Mutating a nanobody against the PA domain of RNF133

Target, the PA domain of the rat E3 ubiquitin-protein ligase RNF133: SSILKRVAGVVVPPEGKIQNACDPNTSFILPRNKEPWIALIERGGCAFTQKIKVASENGARGVIIYNFPGTGNQVFPMSHQAFEDIVVVMIGNVKGMEILHLI

Starting nanobody: QVQLVESGGGLVQPGGSLRLSCAASGFTSSILDDYWVRQAPGKGPEWLSHMDSDDGSTKYTDSVKGRFTISRDNAKNTLYLQMNSLKPDDTAVYYCVALTFGGRLTIYWGQGTQVTVSS

Folding the sequences together gives this model.
Amino acid sequence: SSILKRVAGVVVPPEGKIQNACDPNTSFILPRNKEPWIALIERGGCAFTQKIKVASENGARGVIIYNFPGTGNQVFPMSHQAFEDIVVVMIGNVKGMEILHLI
Amino acid sequence: QVQLVESGGGLVQPGGSLRLSCAASGFTSSILDDYWVRQAPGKGPEWLSHMDSDDGSTKYTDSVKGRFTISRDNAKNTLYLQMNSLKPDDTAVYYCVALTFGGRLTIYWGQGTQVTVSS
């Protein structure tokens, strides 16, 4: 196969005002019928591994981390840490905001 | 059907060069972002390079900046990673990754191509 991993799903940001998923009690409004979903999480406040752990524990099939406000479409290098069975990508703040607007 | 086909990996001596290709086909949604990621044995994934599909801007992690160049040929729907001044520490499986959006987000991560830098 030409694709080892493919993750598709409804985009779901953290519930509430805090968008960085650093609080272990962060919640997401999950789609009906256990449809696959991808967490959309703001950079900052904690290590990427914490954000990924929170999303995974809530059942996310993938994680998108977007850069914090004021950075335009600049992306950031993600420190390499083990990601067990979850696909993670990073995008710029502007692109993150555009996706949030469309959902 | 969507396919990402990586090629161009192999064995190369330190100081050498390789060009990796990632041919994309079957996409019905626009690609938002393209990435090159590598994974060395016993390590987690390392995001090397990113290209924004809208403005073509690029970003590199410090360990490859100045040595690796991401580029895209839109006519061939192919992403490239030109790797120069290769070091033993660059030994890894290299993956292309595509992010698409067409009402839903889809992240595609290809099968990978092995790059080995050794004397």
């Amino acid at each position: 196969s030409s694709i080892l991993k493919r993750v598709a799903g409804v985009v779901v940001p953290p519930e509430g005002k805090i968008q960085n998923a650093c609080d272990p009690n962060t919640s997401f409004i999950l789609p009906r019928n256990k449809e696959p979903w991808i967490a959309l999480i703001e950079r900052g406040g904690c290590a990427f591994t914490q954000k990924i752990k929170v999303a995974s524990e809530n059942g996310a099939r993938g994680v998108i981390i977007y850069n914090f406000p004021g950075t335009g479409n600049q992306v950031f290098p993600m420190s390499h840490q083990a990601f067990e069975d979850i696909v993670v990508v990073m995008i710029g703040n502007v692109k993150g905001m555009e996706i949030l607007h469309l959902i | 059907q969507v396919q990402l086909v990586e090629s161009g990996g192999g064995l190369v001596q330190p100081g050498g060069s390789l060009r990796l290709s990632c041919a994309a086909s079957g996409f019905t949604s626009s690609i938002l972002d393209d990435y090159w990621v590598r994974q060395a044995p016993g390590k987690g994934p390392e995001w090397l390079s990113h290209m924004d599909s809208d403005d073509g801007s690029t970003k590199y992690t410090d360990s490859v900046k100045g040595r690796f160049t991401i580029s895209r040929d839109n006519a061939k729907n192919t992403l490239y990673l030109q790797m120069n001044s290769l070091k033993p520490d660059d030994t890894a499986v290299y993956y292309c990754v595509a992010l698409t959006f067409g009402g839903r987000l889809t992240i595609y991560w290809g099968q990978g191509t092995q790059v080995t830098v050794s004397s």

The modelled site has several parts. The nanobody's CDR3 and the adjoining framework run along target residues S2 to V11, pairing backbone to backbone. Binder Y35 and W47 cover the target strand around V89 and M90, CDR2 meets the target loop at N73 and V75, and binder aspartates surround K95 on a target helix.

Residues are numbered sequentially along each chain, not by an antibody scheme. Every structure and outcome here is a computed prediction, not a laboratory measurement. Mutations are always in the binder, and each mutant is built on and compared with the working design, the best so far.

Problem 1. Binder Y35 lies against target V89 and M90 and hydrogen bonds to the M90 backbone, while binder L99 grazes target I64, V89 and I91. What do Y35M and L99E do? Solution. Predicted affinity is far lower, and no reliable pose emerges. Methionine cannot replace the hydroxyl's bond, and glutamate brings charge to a hydrophobic patch; either could be responsible.

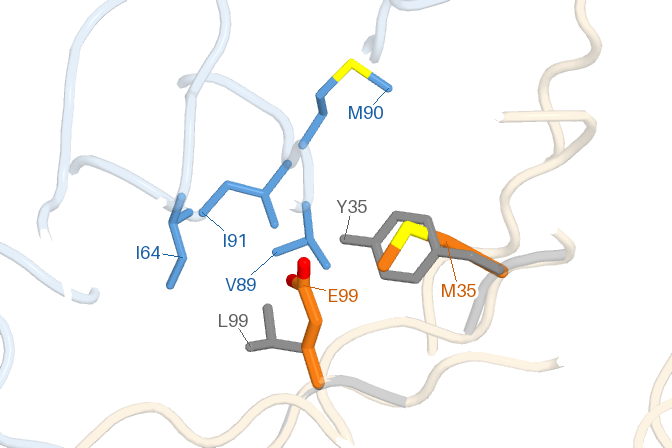
Y35M and L99E on the earlier pose near target I64, V89, M90 and I91, with old side chains gray, new ones orange and target residues blue. In every panel, a dashed line is a polar contact in that particular model; some don't hold up in repeat predictions, and the text doesn't count them.

Problem 2. Binder T106 in CDR3 touches target R6 and A8. How does T106K fare? Solution. It is predicted to destabilize the complex. Lysine keeps A8 but loses R6, perhaps through repulsion between positive charges. Binder Y35 and W47 also lose packing against target M90, and a new salt bridge from binder R104 to target E35 does not appear to compensate.

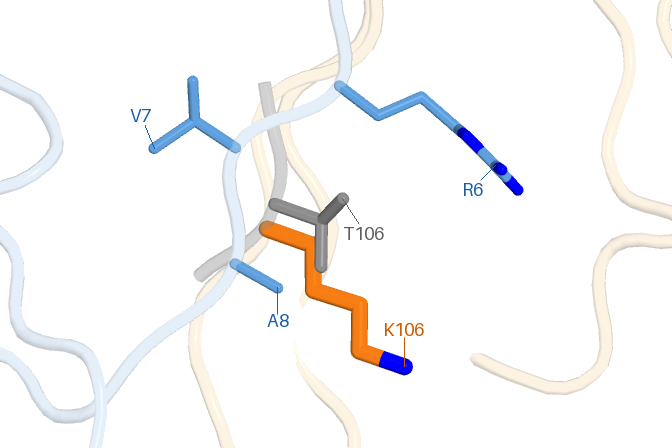
T106K beside target R6, V7 and A8.

Problem 3. Binder I107 pairs with the backbone of target V7 and rests on target V87 and V89, a valine that binder L99 also brushes. What follows from L99S with I107R? Solution. The pair is predicted to be very damaging, leaving the binder's placement uncertain. Arginine probably suits those valines poorly, though serine also removes hydrophobic bulk nearby.

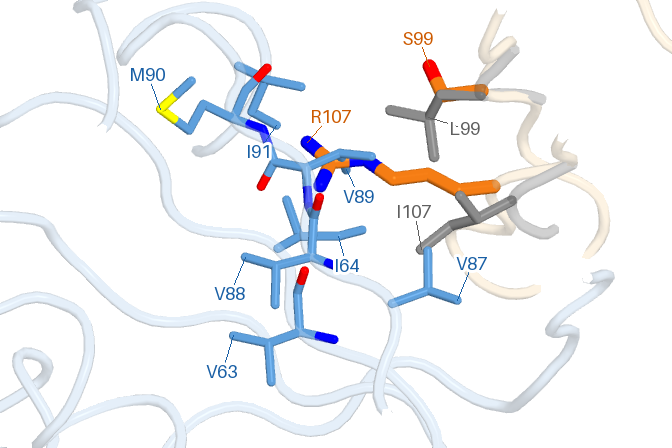
L99S and I107R on the earlier pose near target I64, V87, V89 and I91.

Problem 4. Binder R104 touches target G9; binder L105 bonds to the G9 backbone and contacts target V11 and I64. What happens with R104L and L105R? Solution. Predicted affinity falls sharply, with no trustworthy pose. The swap moves a charge into a hydrophobic pocket, a likely cause, although the mutations are not tested separately.

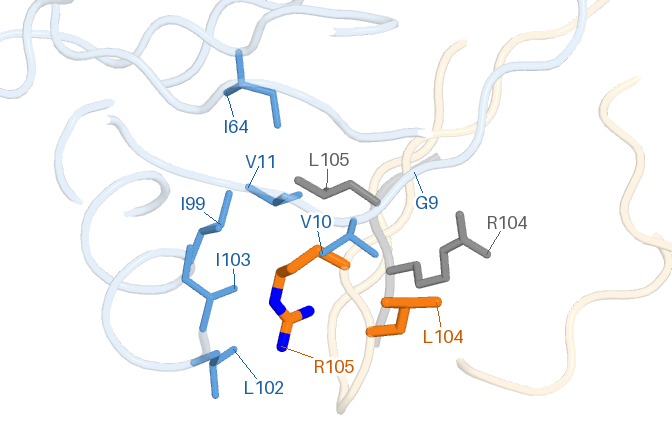
R104L and L105R near target G9, V10, V11 and I64.

Problem 5. What does L105I alone do at that pocket beside target V11 and I64? Solution. It is predicted to be tolerated, with essentially no change, and the starting sequence remains the working design. Isoleucine keeps target G9 and V11 and trades I64 for I38 and I99, apparently an even exchange of hydrophobic contacts.

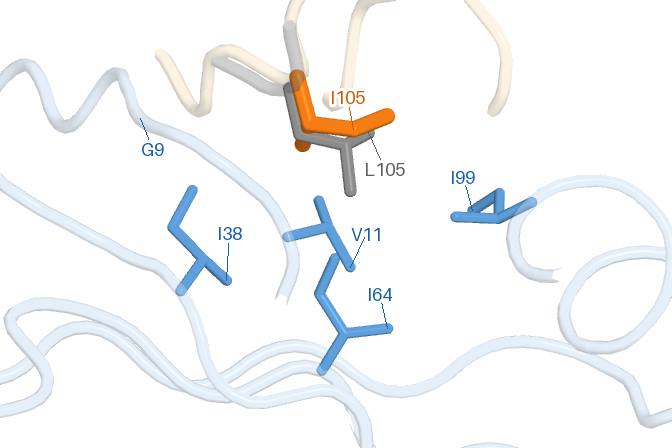
L105I among target G9, V11, I38, I64 and I99.

Problem 6. Binder Y35 bonds to the target M90 backbone, and binder Y108 leans on target I3 and R6. What is the effect of Y35F and Y108F? Solution. They are predicted to destabilize the complex severely, and no dependable pose remains. Only the hydroxyls are removed. That of Y35 is the stronger suspect because it has a modelled bonding partner.

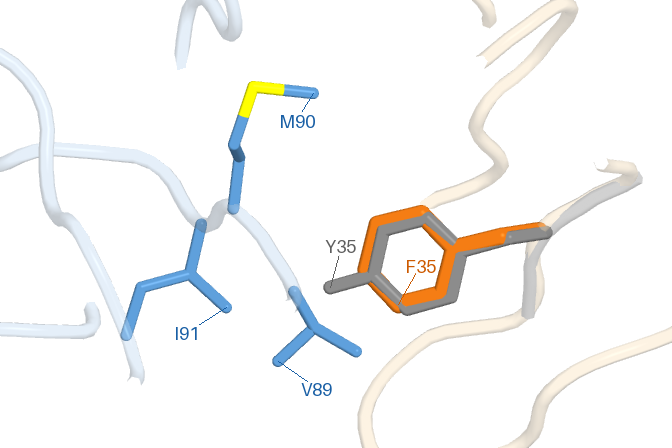
Y35F on the earlier pose beside target V89, M90 and I91.

Problem 7. Binder D52 in CDR2 hydrogen bonds to target N73 and forms a salt bridge with target K95, while binder L105 sits against target V11 and I64. How does D52W with L105E compare? Solution. Predicted affinity is much lower, and the model finds no convincing arrangement. Tryptophan cannot form the salt bridge, and glutamate would be costly to bury, so both may contribute.

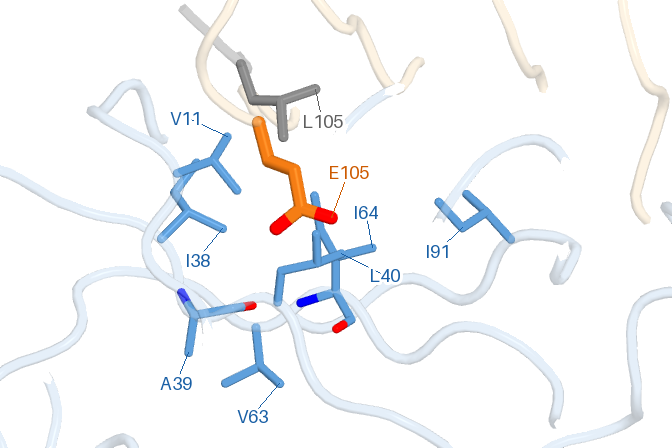
L105E on the earlier pose near target V11, I38 and I64.

Problem 8. In CDR3, binder F101 touches target L102, and binder R104 touches target G9. What do F101W and R104Y do? Solution. Predicted affinity is higher, and this mutant becomes the working design. W101 extends to target V11 and I99, while Y104 adds target V10. Broader hydrophobic coverage plausibly helps, but neither ring can be credited alone.

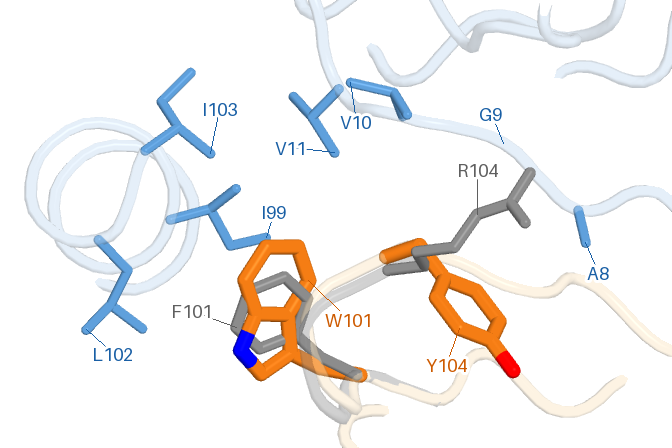
F101W and R104Y near target G9, V10, V11, I99 and L102.

Problem 9. Binder Y35 covers target V89 and M90, and binder Y108 covers target I3 and R6. What comes of Y35V with Y108N? Solution. The combination is predicted to be highly damaging. The pose shifts, V35 makes no lasting target contact, and binder D33 loses its salt bridge to target K95. N108 hydrogen bonds to target R6, which seems small recompense for losing the rings.

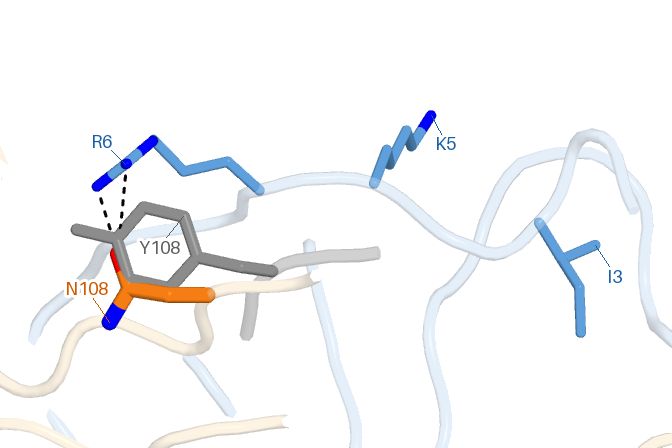
Y108N beside target I3, K5 and R6.

Problem 10. Binder L32 in CDR1 touches target K95 and bonds to it through the backbone; binder S53 only skims the same lysine. How do L32I and S53I fare? Solution. They are predicted to be advantageous and join the working design. I32 repeats leucine's contacts, I53 has no consistent partner, and binder D55 gains a hydrogen bond to target N73. The mutated residues' contacts do not explain the gain.

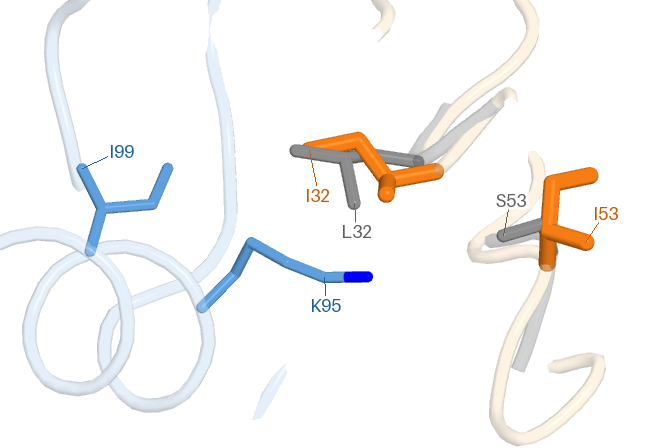
L32I and S53I near target K95 and I99.

Problem 11. Binder L105 now contacts target V11, I64 and I99, still bonding to the G9 backbone. What does L105I do in this background? Solution. It is predicted to stabilize the complex and is carried forward. Isoleucine exchanges target I99 for I38 and keeps the rest. It also reached I38 in Problem 5 without benefit, so its value seems to depend on the intervening mutations.

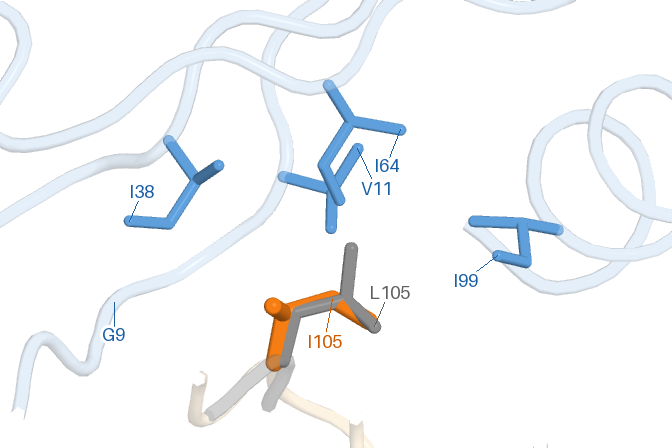
L105I among target G9, V11, I38, I64 and I99.

Problem 12. Binder D52 engages target N73 and K95, and binder I107 lies over target V87 and V89. What results from D52L and I107L? Solution. Predicted affinity drops steeply, with no credible pose. Losing the salt bridge may suffice, but leucine also lacks the beta branching that suits isoleucine to a paired strand.

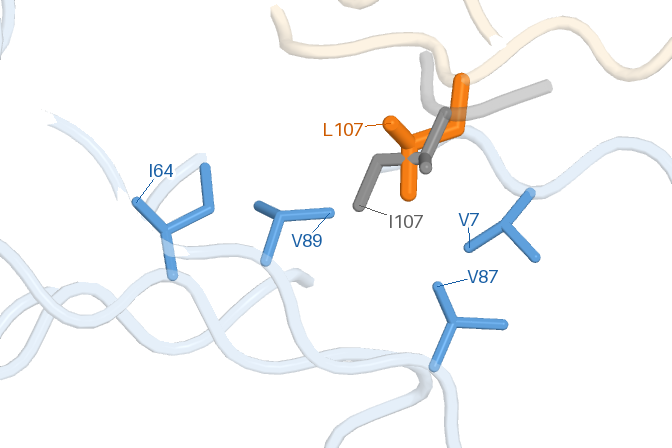
I107L near target V7, I64, V87 and V89.

Problem 13. Binder D54 forms a salt bridge with target K95 while lying near the like charge of target E98, and binder I105 contacts target V11, I38 and I64. What about D54Y with I105N? Solution. The mutant is predicted to be strongly destabilized, and its pose is unresolved. A polar amide in the hydrophobic pocket is a likely cost, and the lost salt bridge may add to it.

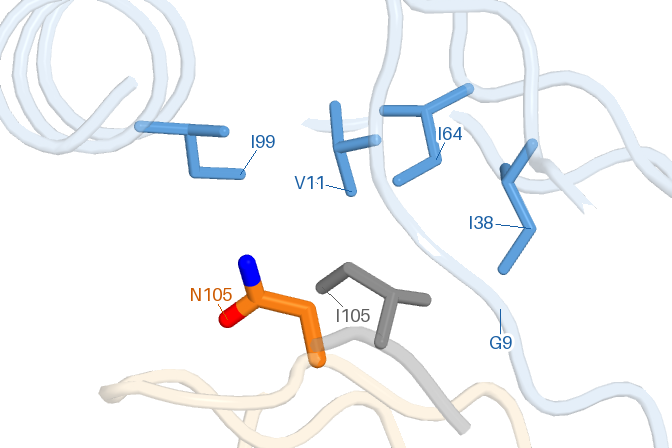
I105N among target G9, V11, I38, I64 and I99.

Problem 14. Binder Y35 still bonds to the target M90 backbone, and binder S57 makes only glancing contact with target N73. What do Y35F and S57H do? Solution. Predicted affinity is far lower. F35 touches target V89 and I91 but loses M90 altogether, while H57 finds no regular partner. This again suggests that the hydroxyl matters, without isolating it.

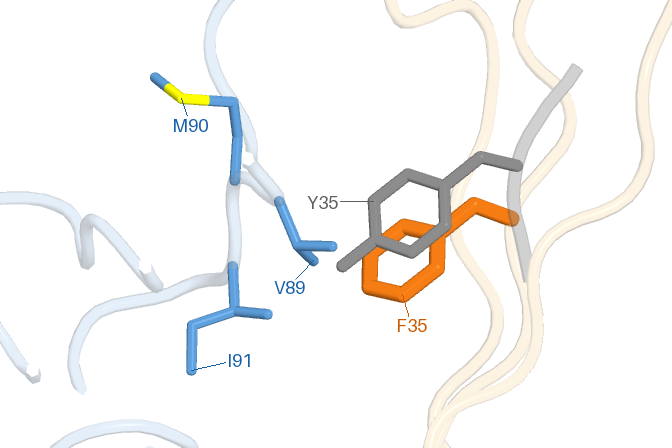
Y35F beside target V89, M90 and I91.

Problem 15. Binder K59 in CDR2 touches target V75, and binder W101 lies against target I99, L102 and I103. What is the outcome of K59Y with W101D? Solution. The pair is predicted to be advantageous and enters the working design. Y59 spreads over target V75, F76 and P77 and hydrogen bonds to the F76 backbone, while binder P45 gains target H80 and A82. D101 has no persistent contact, and the bonds from binder D52 to target N73 and binder D54 to target K95 disappear. The closer hold on the target loop probably outweighs these losses.

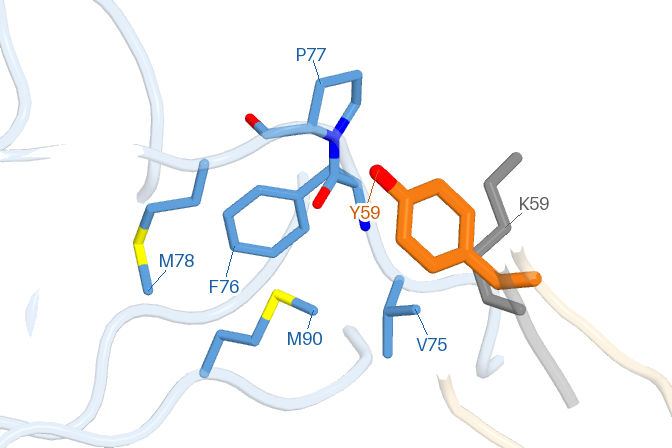
K59Y beside target V75, F76, P77 and M78.

Problem 16. Binder Y59 spans target V75 to P77, and binder Y104 covers target G9 and V10. What happens when Y59K and Y104R restore the original residues? Solution. The reversal is predicted to be very damaging. K59 has no sustained contact, and R104 gives up target V10 while forming a salt bridge with target E35. At least one tyrosine therefore seems important.

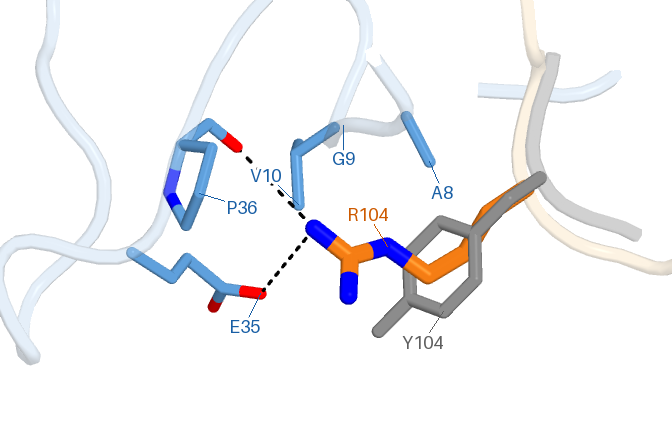
Y104R near target G9, V10 and E35.

Problem 17. Binder I105 currently touches target V11, I38 and I99, and binder Y108 touches target I3 and R6. How do I105V and Y108I compare? Solution. Predicted affinity is about the same, so the working design stays. V105 retains only target G9 and V11, and I108 only target R6. New contacts, including binder V97 with target V89 and binder L99 with target I64, may offset the losses. A ring at binder position 108 appears dispensable here.

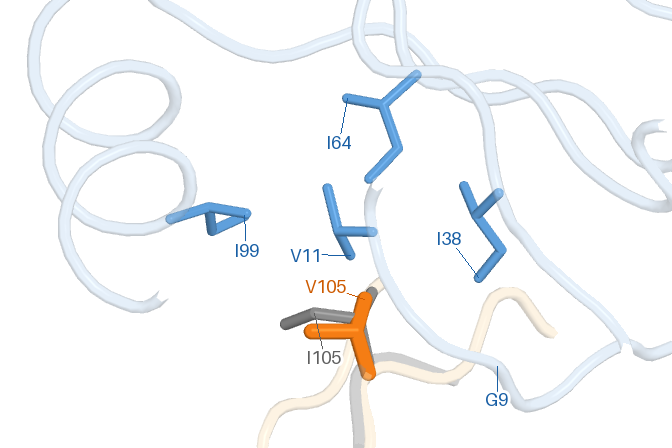
I105V among target G9, V11, I38, I64 and I99.

Problem 18. Binder H50 in CDR2 touches target V75, and binder Y108 rests against target I3 and R6. What do H50I and Y108W do? Solution. They are predicted to destabilize the complex greatly. W108 keeps tyrosine's partners and I50 adds target M90, but binder Y59 loses its bond to the target F76 backbone. That bond also disappears in Problem 17 at no net cost, so the contacts leave this drop largely unexplained.

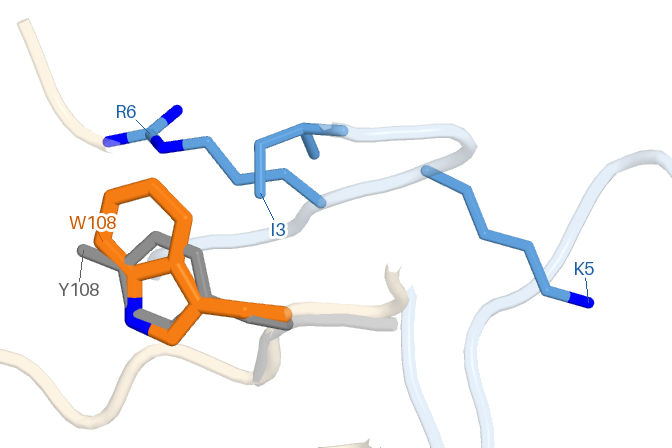
Y108W beside target I3, K5 and R6.

The best design overall comes from Problem 15 and carries L32I, S53I, K59Y, F101D, R104Y and L105I. Its interface is confidently modelled, and its predicted affinity is far higher than that of the starting nanobody.

Final sequence: QVQLVESGGGLVQPGGSLRLSCAASGFTSSIIDDYWVRQAPGKGPEWLSHMDIDDGSTYYTDSVKGRFTISRDNAKNTLYLQMNSLKPDDTAVYYCVALTDGGYITIYWGQGTQVTVSS

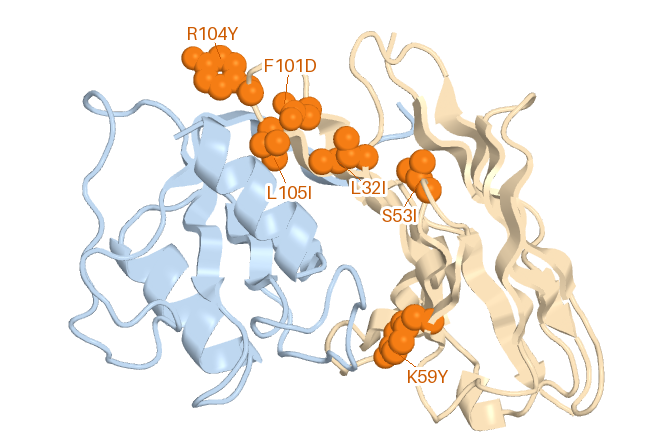
The whole final complex, with the target pale blue, the binder pale orange and side chains that differ from the start shown as orange spheres.

Against this target, the predictions favor backbone pairing from binder positions 105, 107 and 109 to the target's first strand, supported by hydrophobic side chains. Isoleucine is preferred at binder 105, facing target V11 and I38, and is retained at 107, over target V87 and V89. The predictions also favor tyrosines at binder 35 and 59, which combine ring packing with bonds to the target M90 and F76 backbones, and at 104, over target G9 and V10. Binder W47 covers target M78 and V88 to M90, and binder D33 and D52 complement target K95. Binder 101 needs no direct contact in this background.

The predictions disfavor lysine at binder 106, beside target R6. They also argue against charged or polar residues at binder 99, 105 and 107, and against replacing binder Y35 or D52, although those warnings rest on paired mutations.